Swaps in a minibinder against a VOC family protein

The target is a VOC family protein from Actinomycetes.

Target sequence: MRPYQVAEIPSLLEEDRGLDSESQDRVNAAPSVTAFDHIRLDVADIDVAERFYADALGLSSVVRYDLADRVILQMAPDGRPAGVELWQERDLVPDPHPTHHVAFRVADVPALVEHIRALGYRIVTEPHRIAQETVAFVADPDHHTIELNDFLGRPTAGAPA

Starting binder: MIIITVKAVGAPSMTLELDDDDADDDDVLARAKALAREYRRRLRRLRRRHRGSSSNPRLVVSPERR

A model of the two together, with the target as the first chain:
């Protein structure tokens, strides 16, 4: 029994055509969430925050909204749909949470931490091992806590060696 | 009248005019987000046929009341 077999849609171009009605019945079940989209982070200065997420973390700017009393910037890893929404608003004072944080997957945690340090940003927790993972924490300019990890909590499904 | 302009570097801008003079800022933001998604969808369709445009350009959306 293979609980995470991905072979049911190995190629959408060749196999989806001509499926009978029995195979389609499960597709029209109850509505549900289809993907994580973003988390909002309140920031004091959108340009300062953008610099951190771009230069320190390597996120790309996706879309900026310049409204009368607020500026909103969505950023995500290049080519990915989900990320952060940075929110600057008149009279809004960021209130970073003491224990909630955003986490990003990173291939080389120690190397990224040294890059972030070289840019002059705050390292909250130095890289360290937890089981088979390396984890570190940094702070953005508004003191939001950012987790960096190389977590491999599940096998890479369908990927060849 | 509210005029919403979306821009991307290296592409034509797109403008939407709204007759709703009384829309509040949350409604304007919702309309701006919808326009940005439509513009992105159109850009993706056009750039899919041109390998040199595989990166997603940054969008800037600017609603203006008149």
């Amino acid at each position: 029994m293979r609980p995470y077999q991905v072979a049911e849609i190995p190629s959408l171009l060749e196999e989806d055509r001509g499926l009978d009605s029995e195979s389609q019945d499960r597709v029209n079940a109850a509505p549900s969430v289809t993907a994580f989209d973003h988390i909002r982070l309140d920031v004091a200065d959108i340009d300062v925050a953008e610099r951190f997420y771009a230069d320190a973390l390597g996120l790309s700017s996706v879309v900026r909204y310049d409204l009368a009393d607020r500026v909103i910037l969505q950023m995500a890893p290049d080519g990915r749909p989900a990320g952060v929404e940075l929110w600057q608003e008149r009279d809004l004072v960021p209130d970073p949470h003491p224990t909630h944080h955003v986490a990003f997957r990173v291939a080389d945690v120690p190397a990224l931490v040294e890059h972030i340090r070289a840019l002059g940003y705050r390292i909250v927790t130095e890289p360290h091992r937890i089981a088979q993972e390396t984890v570190a924490f940094v702070a953005d300019p508004d003191h939001h806590t950012i987790e960096l990890n190389d977590f491999l909590g599940r096998p890479t499904a369908g990927a060849p060696a | 009248m509210i005029i919403i302009t979306v821009k991307a570097v290296g592409a034509p801008s797109m403008t939407l005019e709204l007759d709703d003079d009384d829309a509040d800022d949350d409604d304007v933001l919702a309309r701006a987000k919808a326009l940005a998604r439509e513009y992105r969808r159109r850009l993706r369709r056009l750039r899919r046929r041109h390998r040199g445009s595989s990166s997603n350009p940054r969008l800037v959306v600017s609603p203006e009341r008149r």

All structures and binding changes here come from computational prediction, not measurement.

What happens when the binder's proline 57 is swapped to alanine? Predicted affinity is essentially unchanged. Either residue only grazes the target's Val62 from this loop, so little seems to be at stake. The starting binder remains the parent sequence, against which the next mutant is judged.

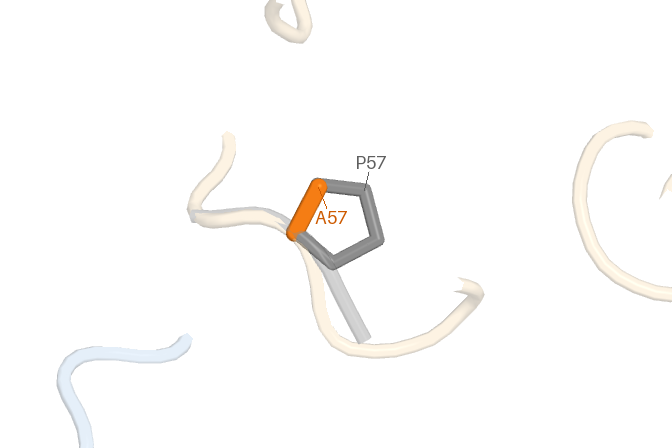
Proline 57 to alanine, with no target residue in range; close-ups show old side chains in gray, new ones in orange and target residues in blue. Each close-up shows one of several predicted models, with close polar atoms joined by dashes; only those that persist from model to model count as bonds in the text.

How does alanine 32 to phenylalanine, in the binder's helix, fare? Predicted affinity falls sharply. Ala32 rests against the target's Tyr65, and the mutant has no reliable bound structure. A large ring probably cannot fit where a methyl group sits, so the alanine stays.

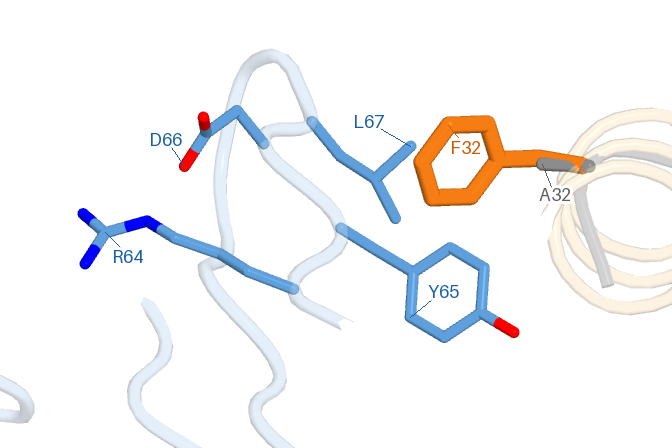
Alanine 32 to phenylalanine, overlaid on the parent pose beside target residues Arg64 to Leu67.

What about lysine 33 to glutamate with alanine 36 to leucine? The pair is predicted to be very harmful and is dropped. Both original helix residues lean on the target's Tyr65, and Lys33 forms a salt bridge with its Glu85. The mutant cannot be placed with confidence. Glutamate could repel Glu85 and leucine could crowd Tyr65, but their effects cannot be separated.

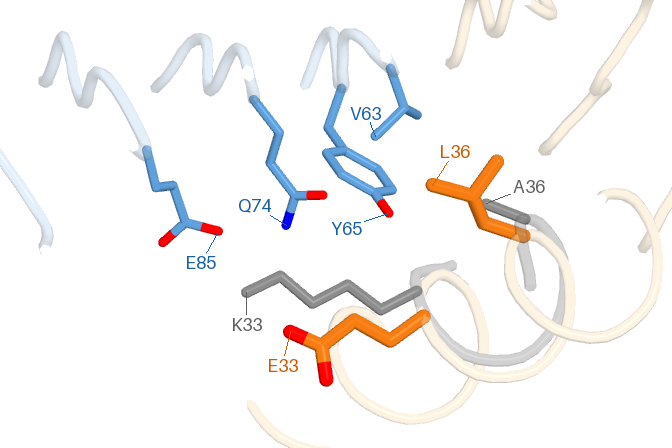
Lysine 33 to glutamate and alanine 36 to leucine, overlaid on the parent pose near target Val63, Tyr65 and Glu85.

What does aspartate 25 to valine do in the same helix? Predicted affinity drops steeply, and no dependable complex emerges. Asp25 lies near the target's Asp69, so removing its negative charge might have eased repulsion. The contacts do not explain the loss, and the parent sequence stands.

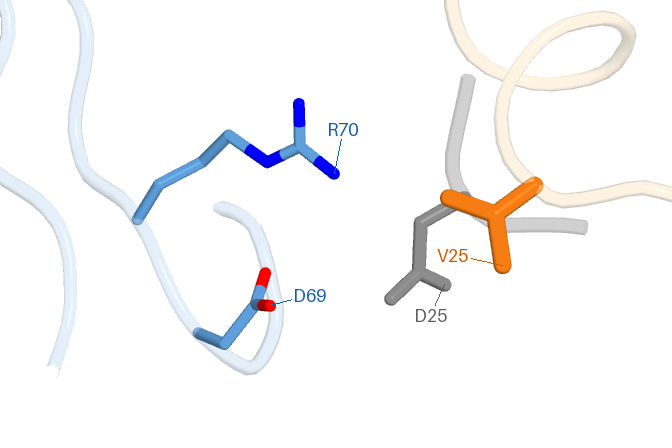
Aspartate 25 to valine, overlaid on the parent pose near target Asp69 and Arg70.

Suppose aspartate 25 to valine comes with leucine 59 to lysine? This mutant is also predicted to be very harmful, with no trustworthy pose, and is discarded. Leu59, in the binder's third strand, makes backbone hydrogen bonds with the target's Val62 and Arg64 and lies against its Val63. Since Val25 alone produces a large loss, little can be learned about the lysine.

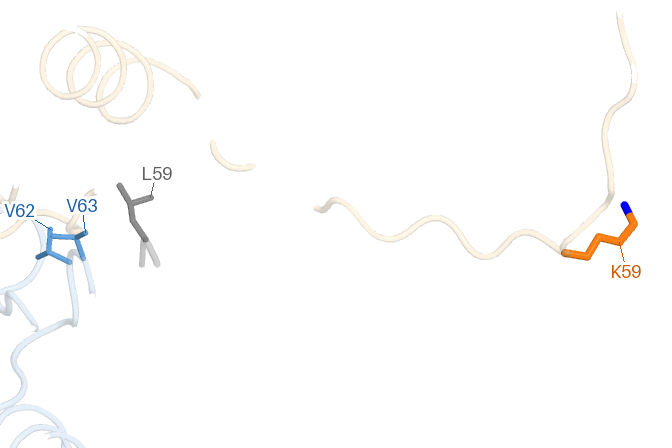
Leucine 59 to lysine in the double mutant, overlaid on the parent pose near target Val62 and Val63.

How does lysine 33 to arginine compare? Predicted affinity rises, and this becomes the parent sequence. Arginine keeps both the packing on the target's Tyr65 and the salt bridge to its Glu85. The partners are the same, but arginine's flat, charged tip may suit an aromatic ring and a carboxylate better.

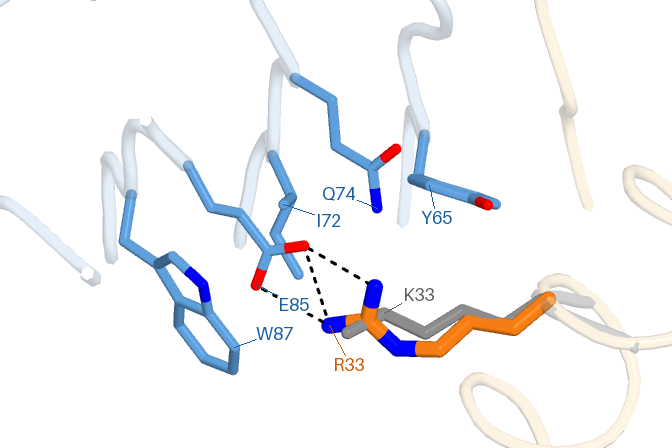
Lysine 33 to arginine, among target Tyr65, Ile72, Gln74, Glu85 and Trp87.

What follows from asparagine 56 to aspartate plus leucine 59 to arginine? Predicted affinity falls a long way, and neither swap is kept. Asn56 is a loop residue without a lasting target contact, whereas Leu59 pairs with the target's strand. With no credible structure for the mutant, the loss cannot be assigned to either.

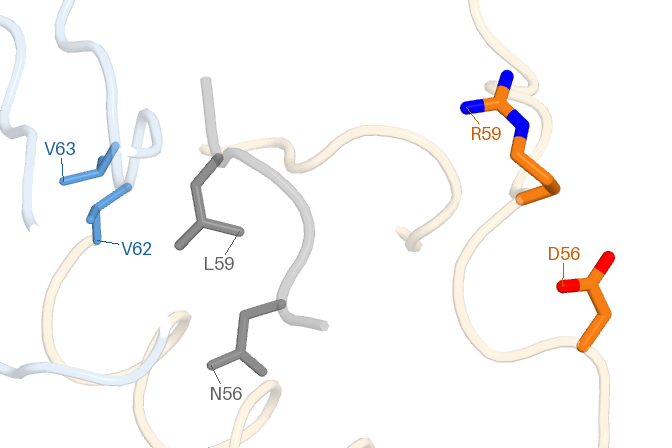
Asparagine 56 to aspartate and leucine 59 to arginine, overlaid on the parent pose with target Val62 and Val63.

And aspartate 25 to asparagine with serine 62 to glycine? The combination is predicted to be severely harmful, leaving the pose uncertain and the parent sequence unchanged. Asparagine removes the charge near the target's Asp69, while the binder's Ser62 only brushes the target's Asp66. Glycine might loosen the binder's strand, but either swap could be responsible.

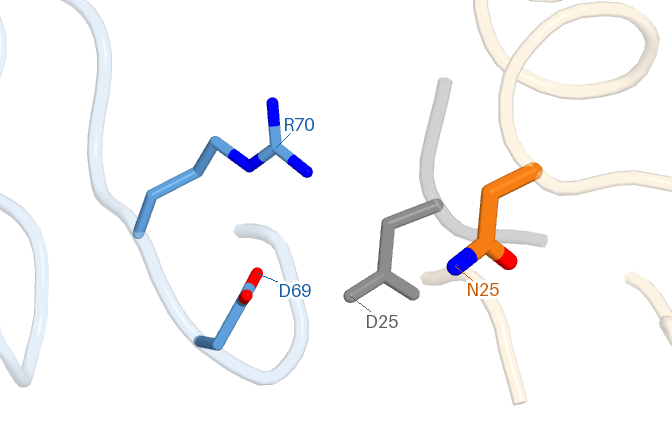
Aspartate 25 to asparagine in the double mutant, overlaid on the parent pose near target Asp69 and Arg70.

What if leucine 59 to arginine is paired with proline 63 to valine? Predicted affinity rises, and both are carried forward. Arg59 preserves leucine's backbone bonds and its packing on the target's Val63. The binder's new Val63 touches the target's Leu67, as proline did, and adds a backbone hydrogen bond to its Asp66. Proline lacks an amide hydrogen, so replacing it plausibly extends the strand pairing, though both swaps may contribute. The pose shifts, and the binder's Arg40 loses its hydrogen bond to the backbone of target Val62. Arg59 is evidently tolerated here, so its earlier loss may reflect Asp56 or the retained Pro63.

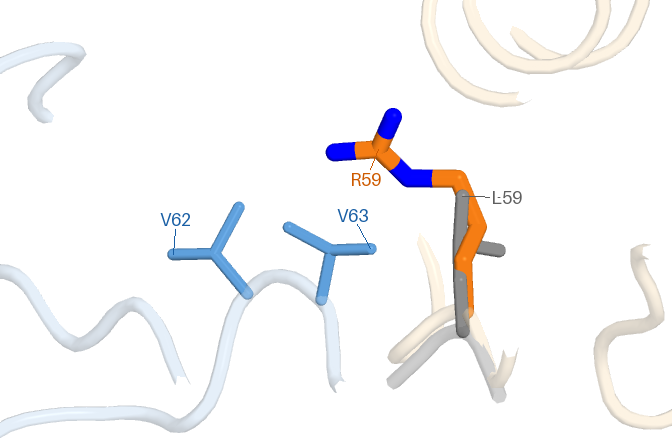
Leucine 59 to arginine in the double mutant, beside target Val62 and Val63.

What is the effect of arginine 45 to glutamate, further along the helix? It is predicted to be harmful and is not kept. Neither residue holds a steady contact with the target, although the pose moves. Reversing a charge near an acidic target might matter at a distance, but no direct contact accounts for the result.

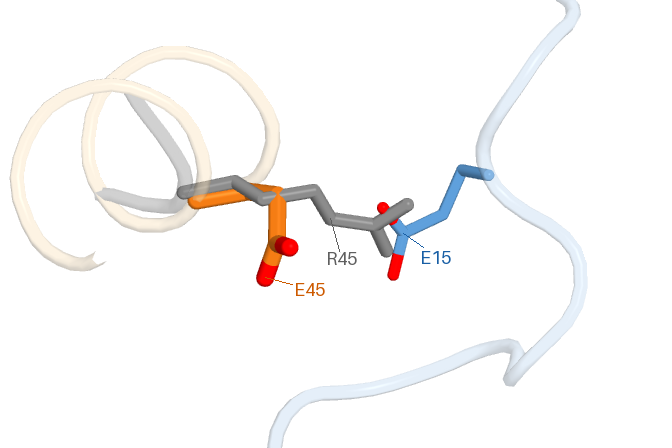
Arginine 45 to glutamate near target Glu15, with the parent binder overlaid on the new pose.

How about its neighbor, arginine 44 to glycine? The swap is predicted to be harmless, but brings no clear gain, so Arg44 stays. This helix position makes no consistent target contact before or after, which may be why it can lose its side chain.

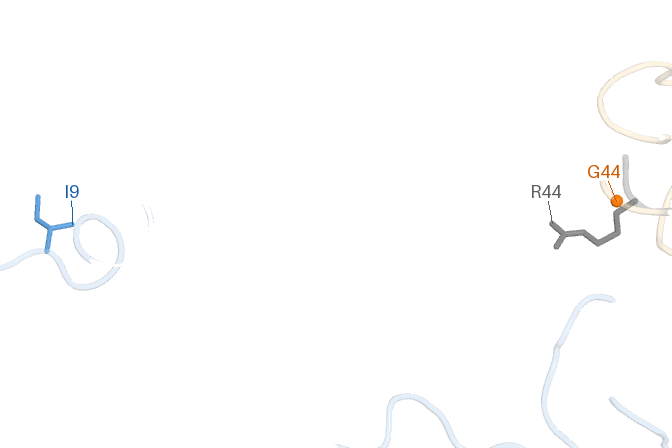
Arginine 44 to glycine, near target Ile9.

What comes of serine 13 to proline with alanine 30 to isoleucine? Together they are predicted to be helpful, and both join the parent sequence. Neither the loop position 13 nor the helix position 30 steadily touches the target, before or after. They might stabilize the binder's own fold, but the contacts offer no explanation.

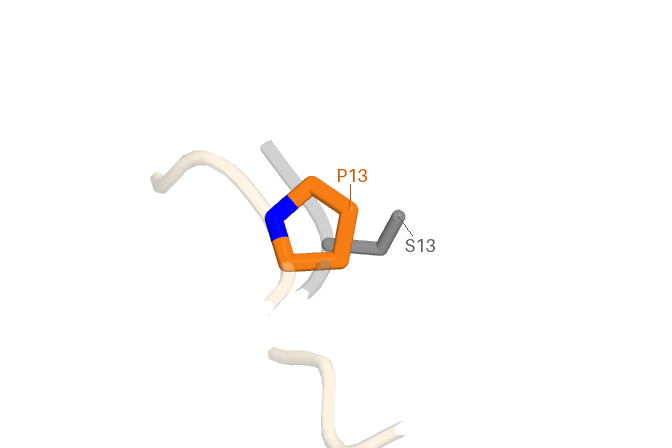
Serine 13 to proline in the double mutant, with no target residue close enough to draw.

How does alanine 32 to proline fare? Predicted affinity plunges, no reliable pose remains, and the swap is rejected. Proline within a helix disrupts its hydrogen bonding, probably just where Ala32 meets the target's Tyr65. Together with the phenylalanine result, this suggests a need for a small, helix-friendly residue.

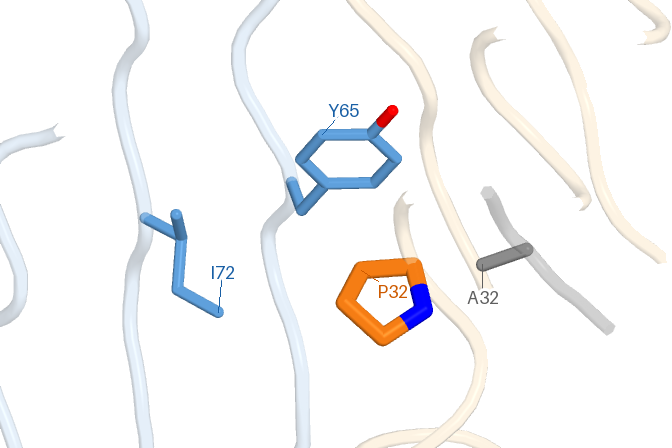
Alanine 32 to proline, overlaid on the parent pose near target Tyr65 and Ile72.

What happens with aspartate 25 to proline and arginine 59 back to leucine? Predicted affinity stays about level, so the parent sequence is retained. Asp25 now presses against the like-charged Asp69 of the target, whereas Pro25 only skims Asp69 and Arg70. Leu59 keeps the same strand contacts as arginine, the pose shifts, and the binder's Arg40 regains its bond to target Val62. The swaps could each be neutral, or could cancel.

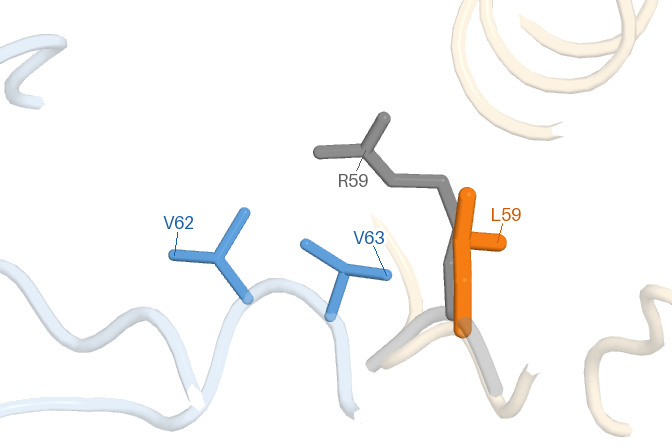
Arginine 59 to leucine in the double mutant, beside target Val62 and Val63.

And aspartate 25 to proline alone? Predicted affinity rises, giving a new parent sequence. The repulsion with the target's Asp69 disappears, leaving light contact with that residue and Arg70. Charge removal is unlikely to be the whole story, since the valine and asparagine mutants fared badly in earlier backgrounds; proline may also suit the backbone near the helix's start. Comparison with the previous mutant suggests that arginine is preferable to leucine at position 59 here.

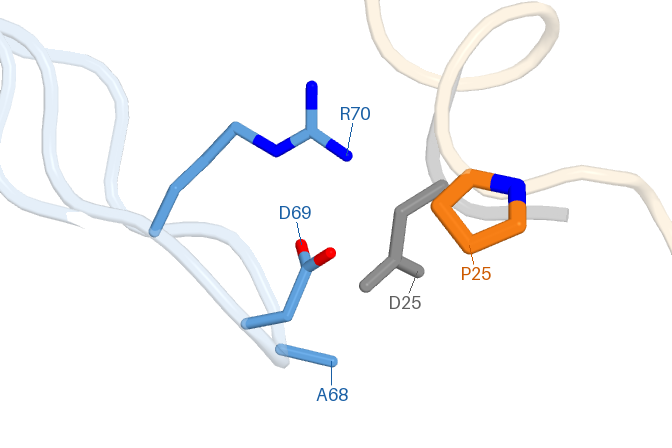
Aspartate 25 to proline, near target Ala68, Asp69 and Arg70.

What does arginine 33 to tryptophan do? It is predicted to be harmful, so Arg33 stays. Tryptophan still lies against the target's Tyr65, but the salt bridge to Glu85 is gone and the pose shifts. Packing alone apparently cannot replace the positive charge that lysine and arginine supply.

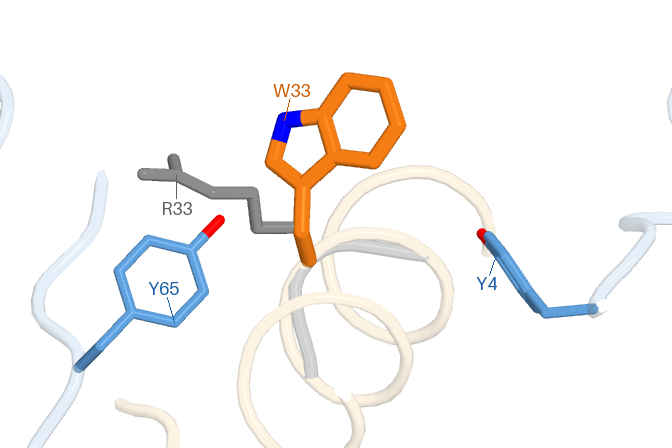
Arginine 33 to tryptophan near target Tyr4 and Tyr65, with the parent binder overlaid on the new pose.

What about alanine 32 to proline with arginine 59 to histidine? Predicted affinity falls drastically, with no convincing complex, and the mutant is set aside. The swaps alter both the helix contact with target Tyr65 and the strand contact with target Val62 to Arg64. Pro32 was already very damaging alone, so histidine's effect is unknown.

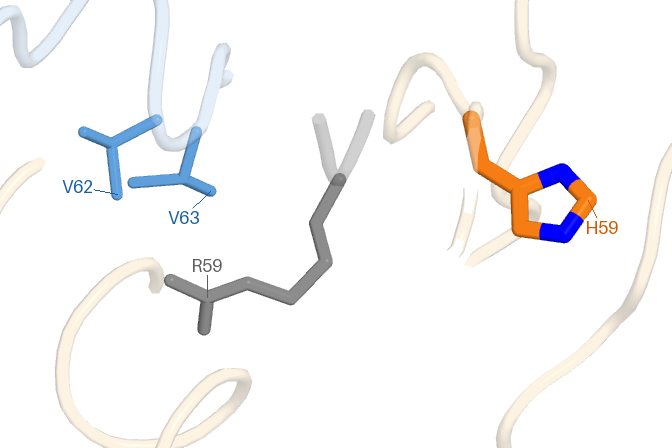
Arginine 59 to histidine in the double mutant, overlaid on the parent pose near target Val62 and Val63.

How do arginine 51 to glycine and valine 63 to alanine compare with the parent sequence? The pair is predicted to be helpful and is kept. Loop position 51 has no stable target contact in either form, and Ala63 retains valine's backbone hydrogen bond to the target's Asp66. That bond evidently needs no branched side chain, but the contacts reveal neither why the mutant gains nor which swap is responsible.

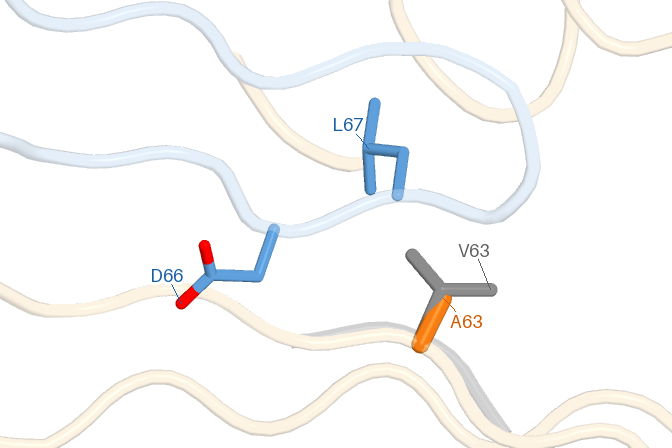
Valine 63 to alanine in the double mutant, beside target Asp66 and Leu67.

This mutant is the best overall, with a confidently modelled interface and predicted affinity far above the starting binder's. It carries Pro13, Pro25, Ile30, Arg33, Gly51, Arg59 and Ala63.

Final binder: MIIITVKAVGAPPMTLELDDDDADPDDVLIRARALAREYRRRLRRLRRRHGGSSSNPRRVVSAERR

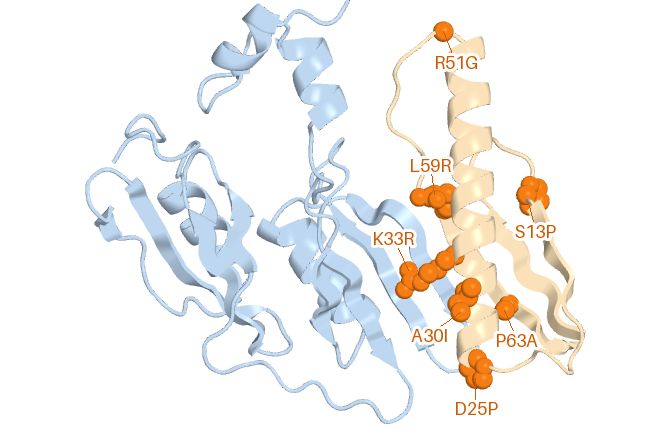
The final complex, with the target pale blue, the binder pale orange and side chains that differ from the start as orange spheres.

The predictions favor a binder that pairs a strand with the target's Val62 to Asp66 and lays a helix over its Tyr65. In the strand, binder positions 59, 61 and 63 supply backbone hydrogen bonds. Arginine is favored at 59, Val61 packs against Tyr65, and 63 appears best with a residue that has an amide hydrogen, such as alanine.

In the helix, the predictions favor alanine at 32, arginine at 33 to reach the target's Glu85, and proline at 25 beside its Asp69. Ala36 also meets Tyr65, though it was never swapped alone. Three other contacts persist untested: the binder's hydrophobic Leu29 against target Leu67, Ile72 and Trp87, its Asp26 with target Arg70, and its Arg58 with target Glu50. The modelled results argue against bulk or proline at 32, losing the positive charge at 33, valine at 25 and glutamate at 45.